Changing a nanobody against a bacterial 8-oxo-dGTP diphosphatase

The site on this bacterial 8-oxo-dGTP diphosphatase mixes acidic and basic side chains with exposed backbone and hydrophobic patches. A binder has to cover the oily parts while replacing the water it strips from the polar ones. All structures and outcomes here were computed, with each change judged by how a prediction model rated the interface, and none was measured.

Target sequence: MITVVAAIIRQDNTILLTRRKQGQWLAGYWEFPGSKLEDVETLQACLEREIHEELRLTVQAGDVVSTNIHTYDHATIRLVALETTIKEGSPVLTVHDDMAWVPVSRLLNYQLAPADIPVAQMLADR

Starting nanobody: EVQLVESGGGLVQPGGSLRLSCAASGFTFSRSTMAWFRQAPGKEREFVAESVDADFSHYGASVVGRFTMSRDDSKNTVYLQMNSLRAEDTAVYYCAAGRFRSRSSNFEYWGQGTLVTVSS

Here is the predicted structure of the unmutated complex.
Amino acid sequence: MITVVAAIIRQDNTILLTRRKQGQWLAGYWEFPGSKLEDVETLQACLEREIHEELRLTVQAGDVVSTNIHTYDHATIRLVALETTIKEGSPVLTVHDDMAWVPVSRLLNYQLAPADIPVAQMLADR
Amino acid sequence: EVQLVESGGGLVQPGGSLRLSCAASGFTFSRSTMAWFRQAPGKEREFVAESVDADFSHYGASVVGRFTMSRDDSKNTVYLQMNSLRAEDTAVYYCAAGRFRSRSSNFEYWGQGTLVTVSS
Repeated sequence: MITVVAAIIRQDNTILLTRRKQGQWLAGYWEFPGSKLEDVETLQACLEREIHEELRLTVQAGDVVSTNIHTYDHATIRLVALETTIKEGSPVLTVHDDMAWVPVSRLLNYQLAPADIPVAQMLADR
Repeated sequence: EVQLVESGGGLVQPGGSLRLSCAASGFTFSRSTMAWFRQAPGKEREFVAESVDADFSHYGASVVGRFTMSRDDSKNTVYLQMNSLRAEDTAVYYCAAGRFRSRSSNFEYWGQGTLVTVSS
């Protein structure tokens, strides 16, 4: 089992979703942007590093808002979602092929990666 | 210089098995997501499998349960064990490499490919 950290990046009443590029597993599915946690990183450090690398954003990671375990074919992940505040910049896609600022109530209208659905459901139920 | 060299392709009968290898050099193998893709004539390149970690793999729907990807970080090599081969598995198989930290992969490096033909 690996730990994946995902960013809940808010702008006004919307949350950032990003779409996985073609030519990879779950191509075309939408996800909260994030990273595999490395052994020596805190959850917050991992997320801040990766968001800067893949979206060119300087962010501050906050509290955990959701943790869920999801089993794919030959992989099990622990998905940890963190509240995330933009400190500087606007998103620039480097590894994704699309992005959207989505009202919380419409998150489940997107074809989300299976592991991300519980996170989106929790956010939408609030 | 980054190099990915596939080997092990060939002619095999339906129902047979084949093991592909990809030897990698010129980058930090242990920190990379390694993947297999395939391309049949006249079709778009198709995702086959990826290895995010030594014990973590994901598979395309058309091959799950039949193909197994593995990696040996000490030899900078990935493998694709292909079992229960079918005619539709006929393709050139490509090895690819990208950053393994991100949830989404961007495969920057590609091999030349190795041909697999499944035919009587």

Numbering is sequential along each chain, with no antibody scheme applied. Every change was made in the binder, on the running best.

The first mutant, F100L with S104A in CDR3, was predicted to bind better. Phe100 had rested against target Lys36, whereas leucine made no lasting contact. Ala104 gave up serine's hydrogen bonds to target Glu31 and His96 but packed against Arg20 and His96. Nearby, binder Ser102 gained a backbone hydrogen bond to target Lys36, so the loop may have settled more comfortably. This became the running best.

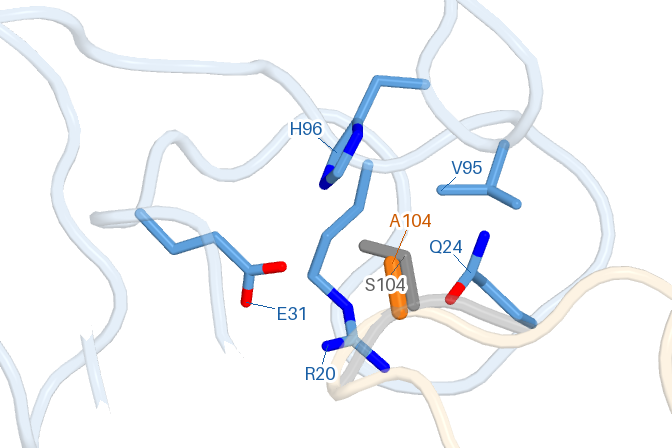
S104A near target Arg20, Glu31 and His96, with the old side chain gray, the new one orange and target residues blue. Only one of the repeated predictions is pictured each time, with dashes for its possible hydrogen bonds; only those that persist from model to model count as bonds in the text.

Y59S with S102R was predicted to bind far worse. Tyr59 in CDR2 had lain against target His74, and Ser102 had bonded through its backbone to Lys36. The mutant could not be placed reliably, leaving either the lost ring or the added bulk as a possible cause. It was dropped.

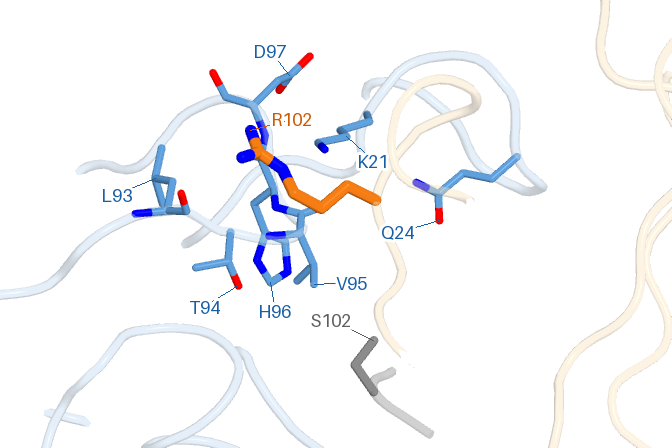
S102R laid onto the earlier design's pose, near target Lys21, Gln24, Val95 and His96.

Pairing D55E with S102R was also predicted to be very harmful, and was discarded. Asp55 in CDR2 had only grazed target His74, and again no dependable binding mode emerged. The shared arginine suggested that position 102 had little room beside the target's backbone, though it was never tried alone.

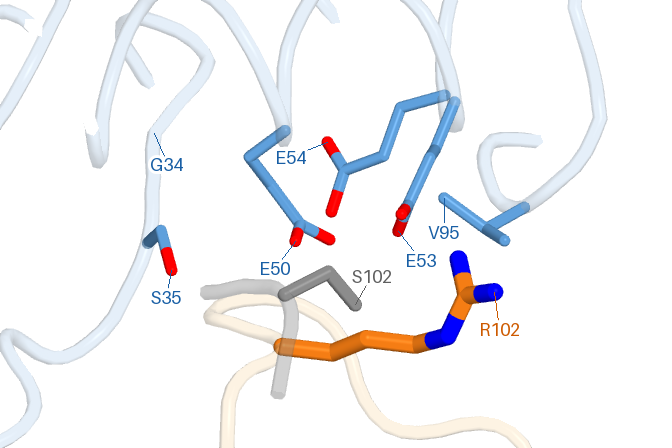
S102R near target Gly34, Ser35, Glu50 and Glu54.

H58N and R101P together were predicted to be helpful. Asn58 in CDR2 packed against target Trp25, as histidine had. Pro101 in CDR3 lost arginine's contact with target Glu38 but kept the backbone hydrogen bonds to Ser35 and Lys36. Proline may have stiffened the loop in a suitable shape, although the two changes were not separated. Both were carried forward.

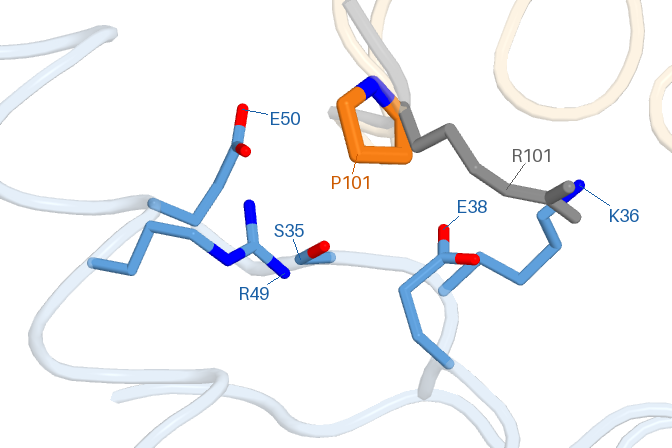
R101P beside target Ser35, Lys36, Glu38 and Arg49.

With V52Y and L100M, predicted binding was far worse. Val52 in CDR2 had made a backbone hydrogen bond to target Lys36, and Leu100 by then leaned on target Glu53. A tyrosine ring might have crowded this region, but there was no trustworthy complex to check. Neither change was kept.

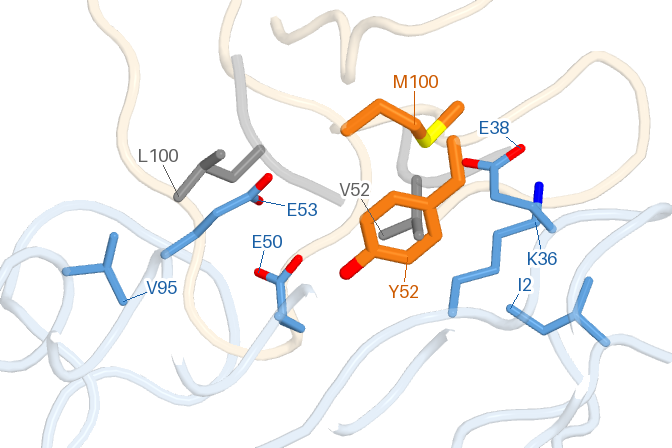
V52Y and L100M near target Ile2, Lys36, Glu38 and Glu53.

E50A with D55S, both in CDR2, was predicted to be very harmful and was set aside. The binder's Glu50 had packed against target Trp25, while Asp55 brushed His74 and Ala75. The placement became uncertain, perhaps because alanine covered less of the tryptophan or because the loop needed one of these acids.

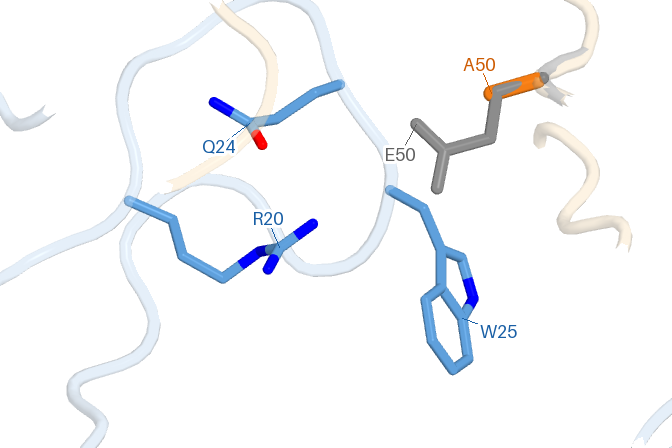
E50A laid onto the earlier design's pose, near target Arg20, Gln24 and Trp25.

The CDR3 mutant carrying S105N and F107A was predicted to bind far worse. Ser105 had offered a backbone hydrogen bond to target Gln24, and Phe107 had only skimmed Gly23 and Gln24. Such light contacts hardly explained why no clear binding mode remained, though the phenylalanine may have supported the loop itself. The running best stood.

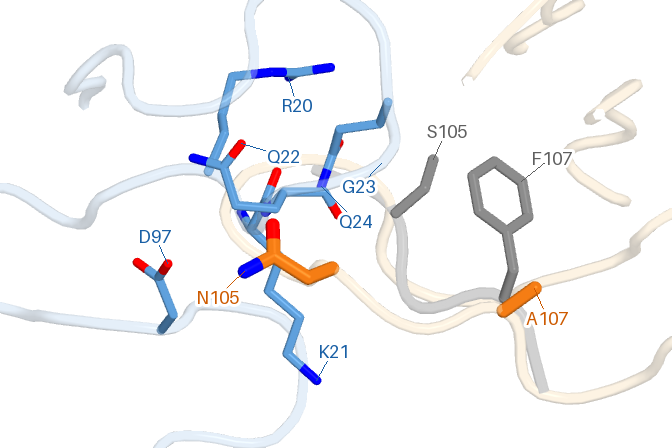
S105N and F107A laid onto the earlier design's pose, near target Gln22, Gly23 and Gln24.

For S105T with N106D, the prediction was likewise far worse binding, with no reliable placement. Ser105 had bonded to target Gln24, while Asn106 had hydrogen-bonded to Lys21 and the Thr94 backbone and packed against Val95. Burying a charge beside that valine could have been costly, as could branching at position 105. Both changes were dropped.

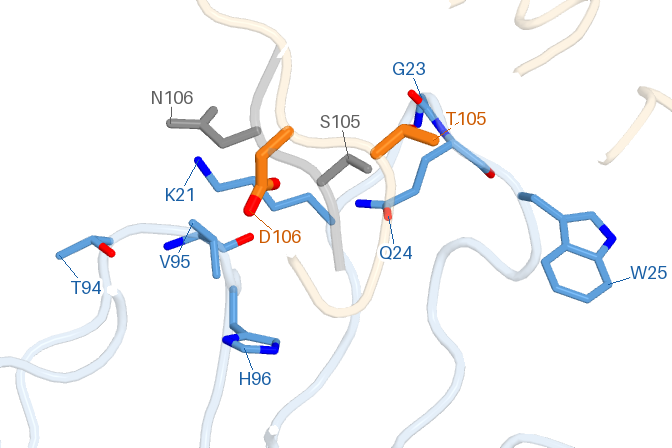
N106D and S105T laid onto the earlier design's pose, near target Lys21, Gln24, Thr94 and Val95.

S102G, A104N and N106I, all in CDR3, were together predicted to bind far better. Alanine at 104 had packed against target Arg20 and His96 and bonded to Glu31 through its backbone. Asn104, whose amide can both donate and accept, hydrogen-bonded to target Gln24, Glu31 and His96. Gly102 lost serine's contacts with target Glu50 and lay lightly along Gly34 to Lys36, while Ile106 gave up asparagine's hydrogen bonds and just reached Val95. In CDR2, Ser57 gained backbone pairing with target His74, and Phe56 reached Thr76. A slimmer loop with better polar partners plausibly helped, but no change could be credited alone. This became the running best.

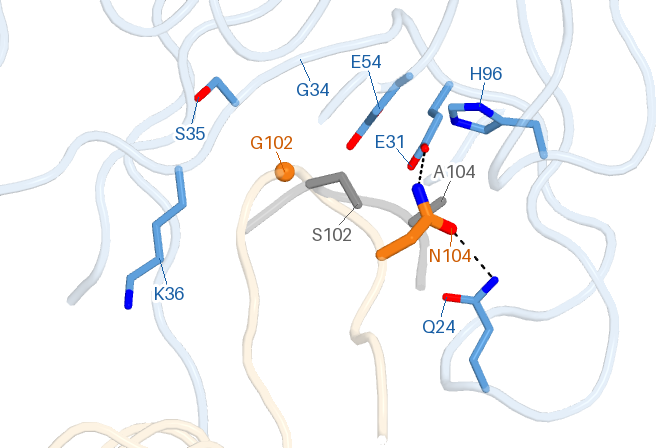
A104N and S102G among target Gln24, Glu31, Gly34, Lys36 and His96.

N58R with R103G was predicted to be very harmful. Asn58 had lain against target Trp25. Arg103 in CDR3 had formed salt bridges with target Glu31 and Asp116, hydrogen-bonded to Arg20 and the Phe32 backbone, and packed against Val4 and Gly34. Glycine could not fill that acidic pocket, the likelier reason that the complex became uncertain. The mutant was discarded.

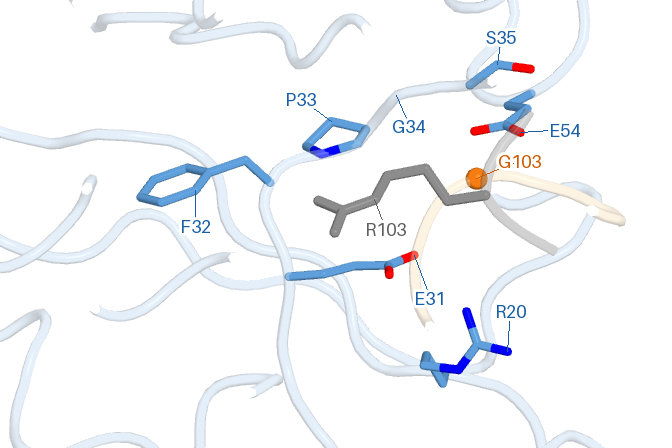
R103G near target Arg20, Glu31, Phe32 and Gly34.

Combining Y59S, R103K and S105R gave far worse predicted binding and no dependable complex. Lysine kept the charge at 103 but lacked the flat, branched tip with which arginine had engaged target Glu31, Asp116 and Phe32. The ring against target His74 was also removed, and a long side chain went where Ser105 had grazed Gln24. Any of these could have mattered, and none was kept.

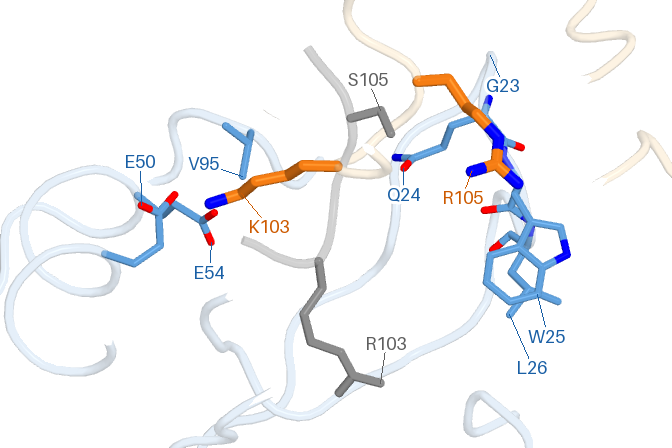
R103K and S105R laid onto the earlier design's pose, near target Gln24, Trp25, Glu50 and Glu54.

The CDR2 pair F56W and Y59F was predicted to bind worse. Phe59 still packed against target His74. Trp56 kept phenylalanine's contacts with target Ile2, Ala75 and Ile77, but exchanged Thr76 for Lys36. Binder Ser57 lost its backbone pairing with His74, and the pairing with Lys36 moved from Pro101 to Gly102. The larger ring may have nudged the loops out of position, so far as the two changes could be told apart. The running best stayed.

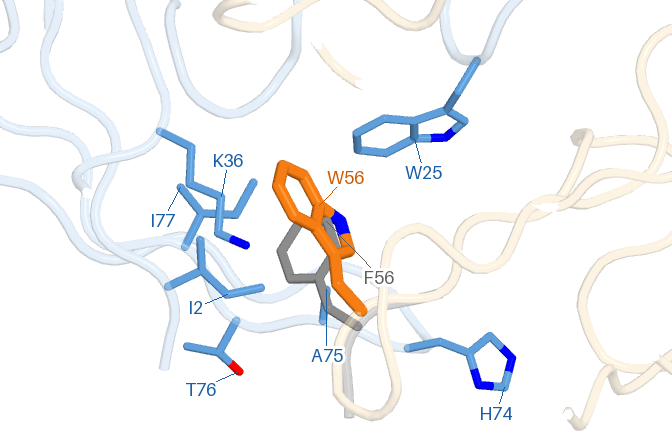
F56W near target Ile2, Lys36, Ala75, Thr76 and Ile77.

V52I with P101I was predicted to be harmless, with binding about unchanged. Ile52 lost valine's faint contact with target Lys36. Ile101 packed against target Val95, where proline had met Glu50 and Lys36, and Gly102 took over the backbone pairing with Lys36. Ser57 lost its bond to target His74, while binder Asp53 gained a salt bridge with Lys36. The exchanges apparently balanced, and the mutant was not adopted.

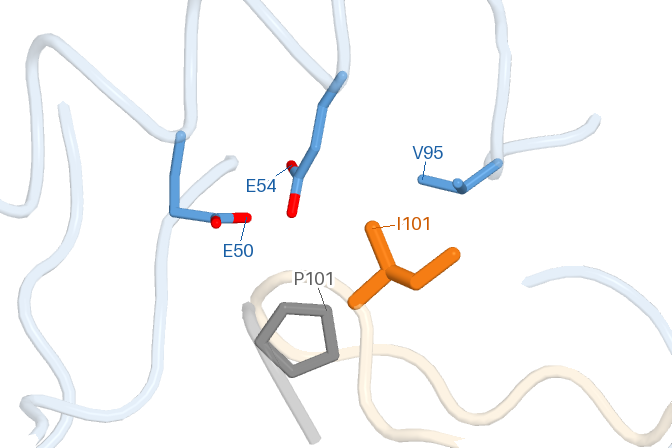
P101I near target Glu50, Glu54 and Val95.

L100F with R103K was predicted to bind far worse, and could not be placed with any certainty. Leu100 had packed against target Lys36, as phenylalanine had in the starting design. That left the lysine as the stronger suspect, and suggested that charge alone did not satisfy the pocket around target Glu31 and Asp116. The pair was dropped.

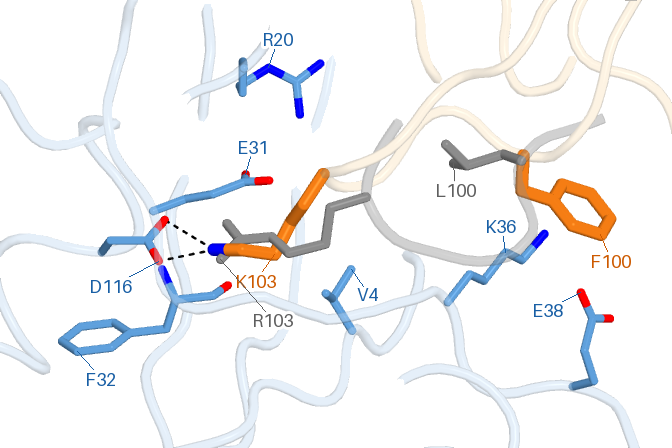
R103K and L100F near target Val4, Glu31, Lys36 and Asp116.

D55A with N58L was predicted to be very harmful and was not kept. Asp55 had only brushed target His74 and Ala75, and Asn58 had packed against Trp25, which leucine might have been expected to suit. The contacts did not explain the loss of a reliable complex. Every mutant that replaced Asp55 fared badly, so it may have shaped CDR2, though each carried another change.

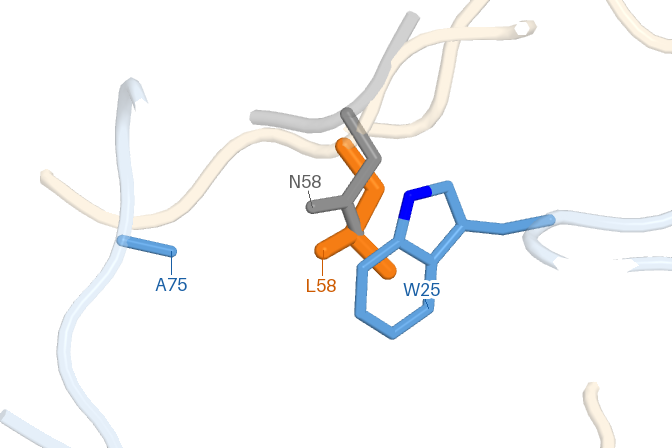
N58L near target Trp25 and Ala75.

The overall best carried H58N, F100L, R101P, S102G, S104N (by way of alanine) and N106I. It was predicted to bind far better than the start, with a confidently modelled interface.

Final nanobody: EVQLVESGGGLVQPGGSLRLSCAASGFTFSRSTMAWFRQAPGKEREFVAESVDADFSNYGASVVGRFTMSRDDSKNTVYLQMNSLRAEDTAVYYCAAGRLPGRNSIFEYWGQGTLVTVSS

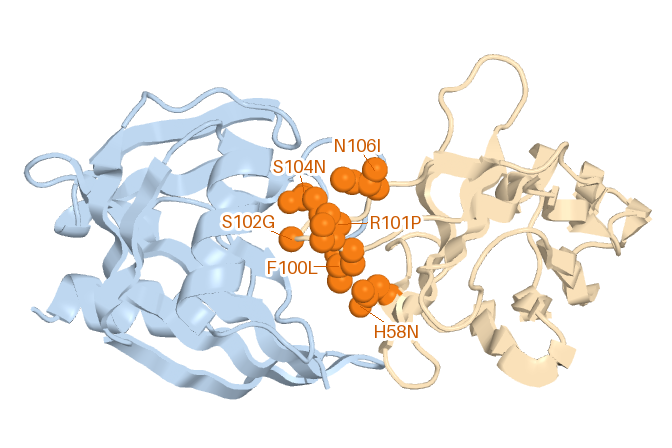
The whole final complex, with the target pale blue, the binder pale orange and side chains that differ from the start as orange spheres.

The predictions favored a binder with arginine at 103, reaching into the pocket at target Glu31 and Asp116. Beside it they favored asparagine at 104, bonding to target Gln24, Glu31 and His96, a very small residue at 102, and a backbone able to pair with target Lys36, whether 101 was proline or isoleucine. Around this polar center, they favored aromatic cover: framework Phe47 against target Gly23 to Trp25, Phe56 against Ile2 and Ala75 to Ile77, and Tyr59 against His74. Binder Ser57 paired with the His74 backbone, Asn58 lay against target Trp25, and Leu100 against Lys36.

The predictions disfavored mutants with lysine or glycine at 103, arginine at 102, serine at 59, arginine or leucine at 58, or replacements for Asp55 or Ser105, and less strongly tryptophan at 56. Because changes always came in groups, the warnings that recurred with different partners were the best supported.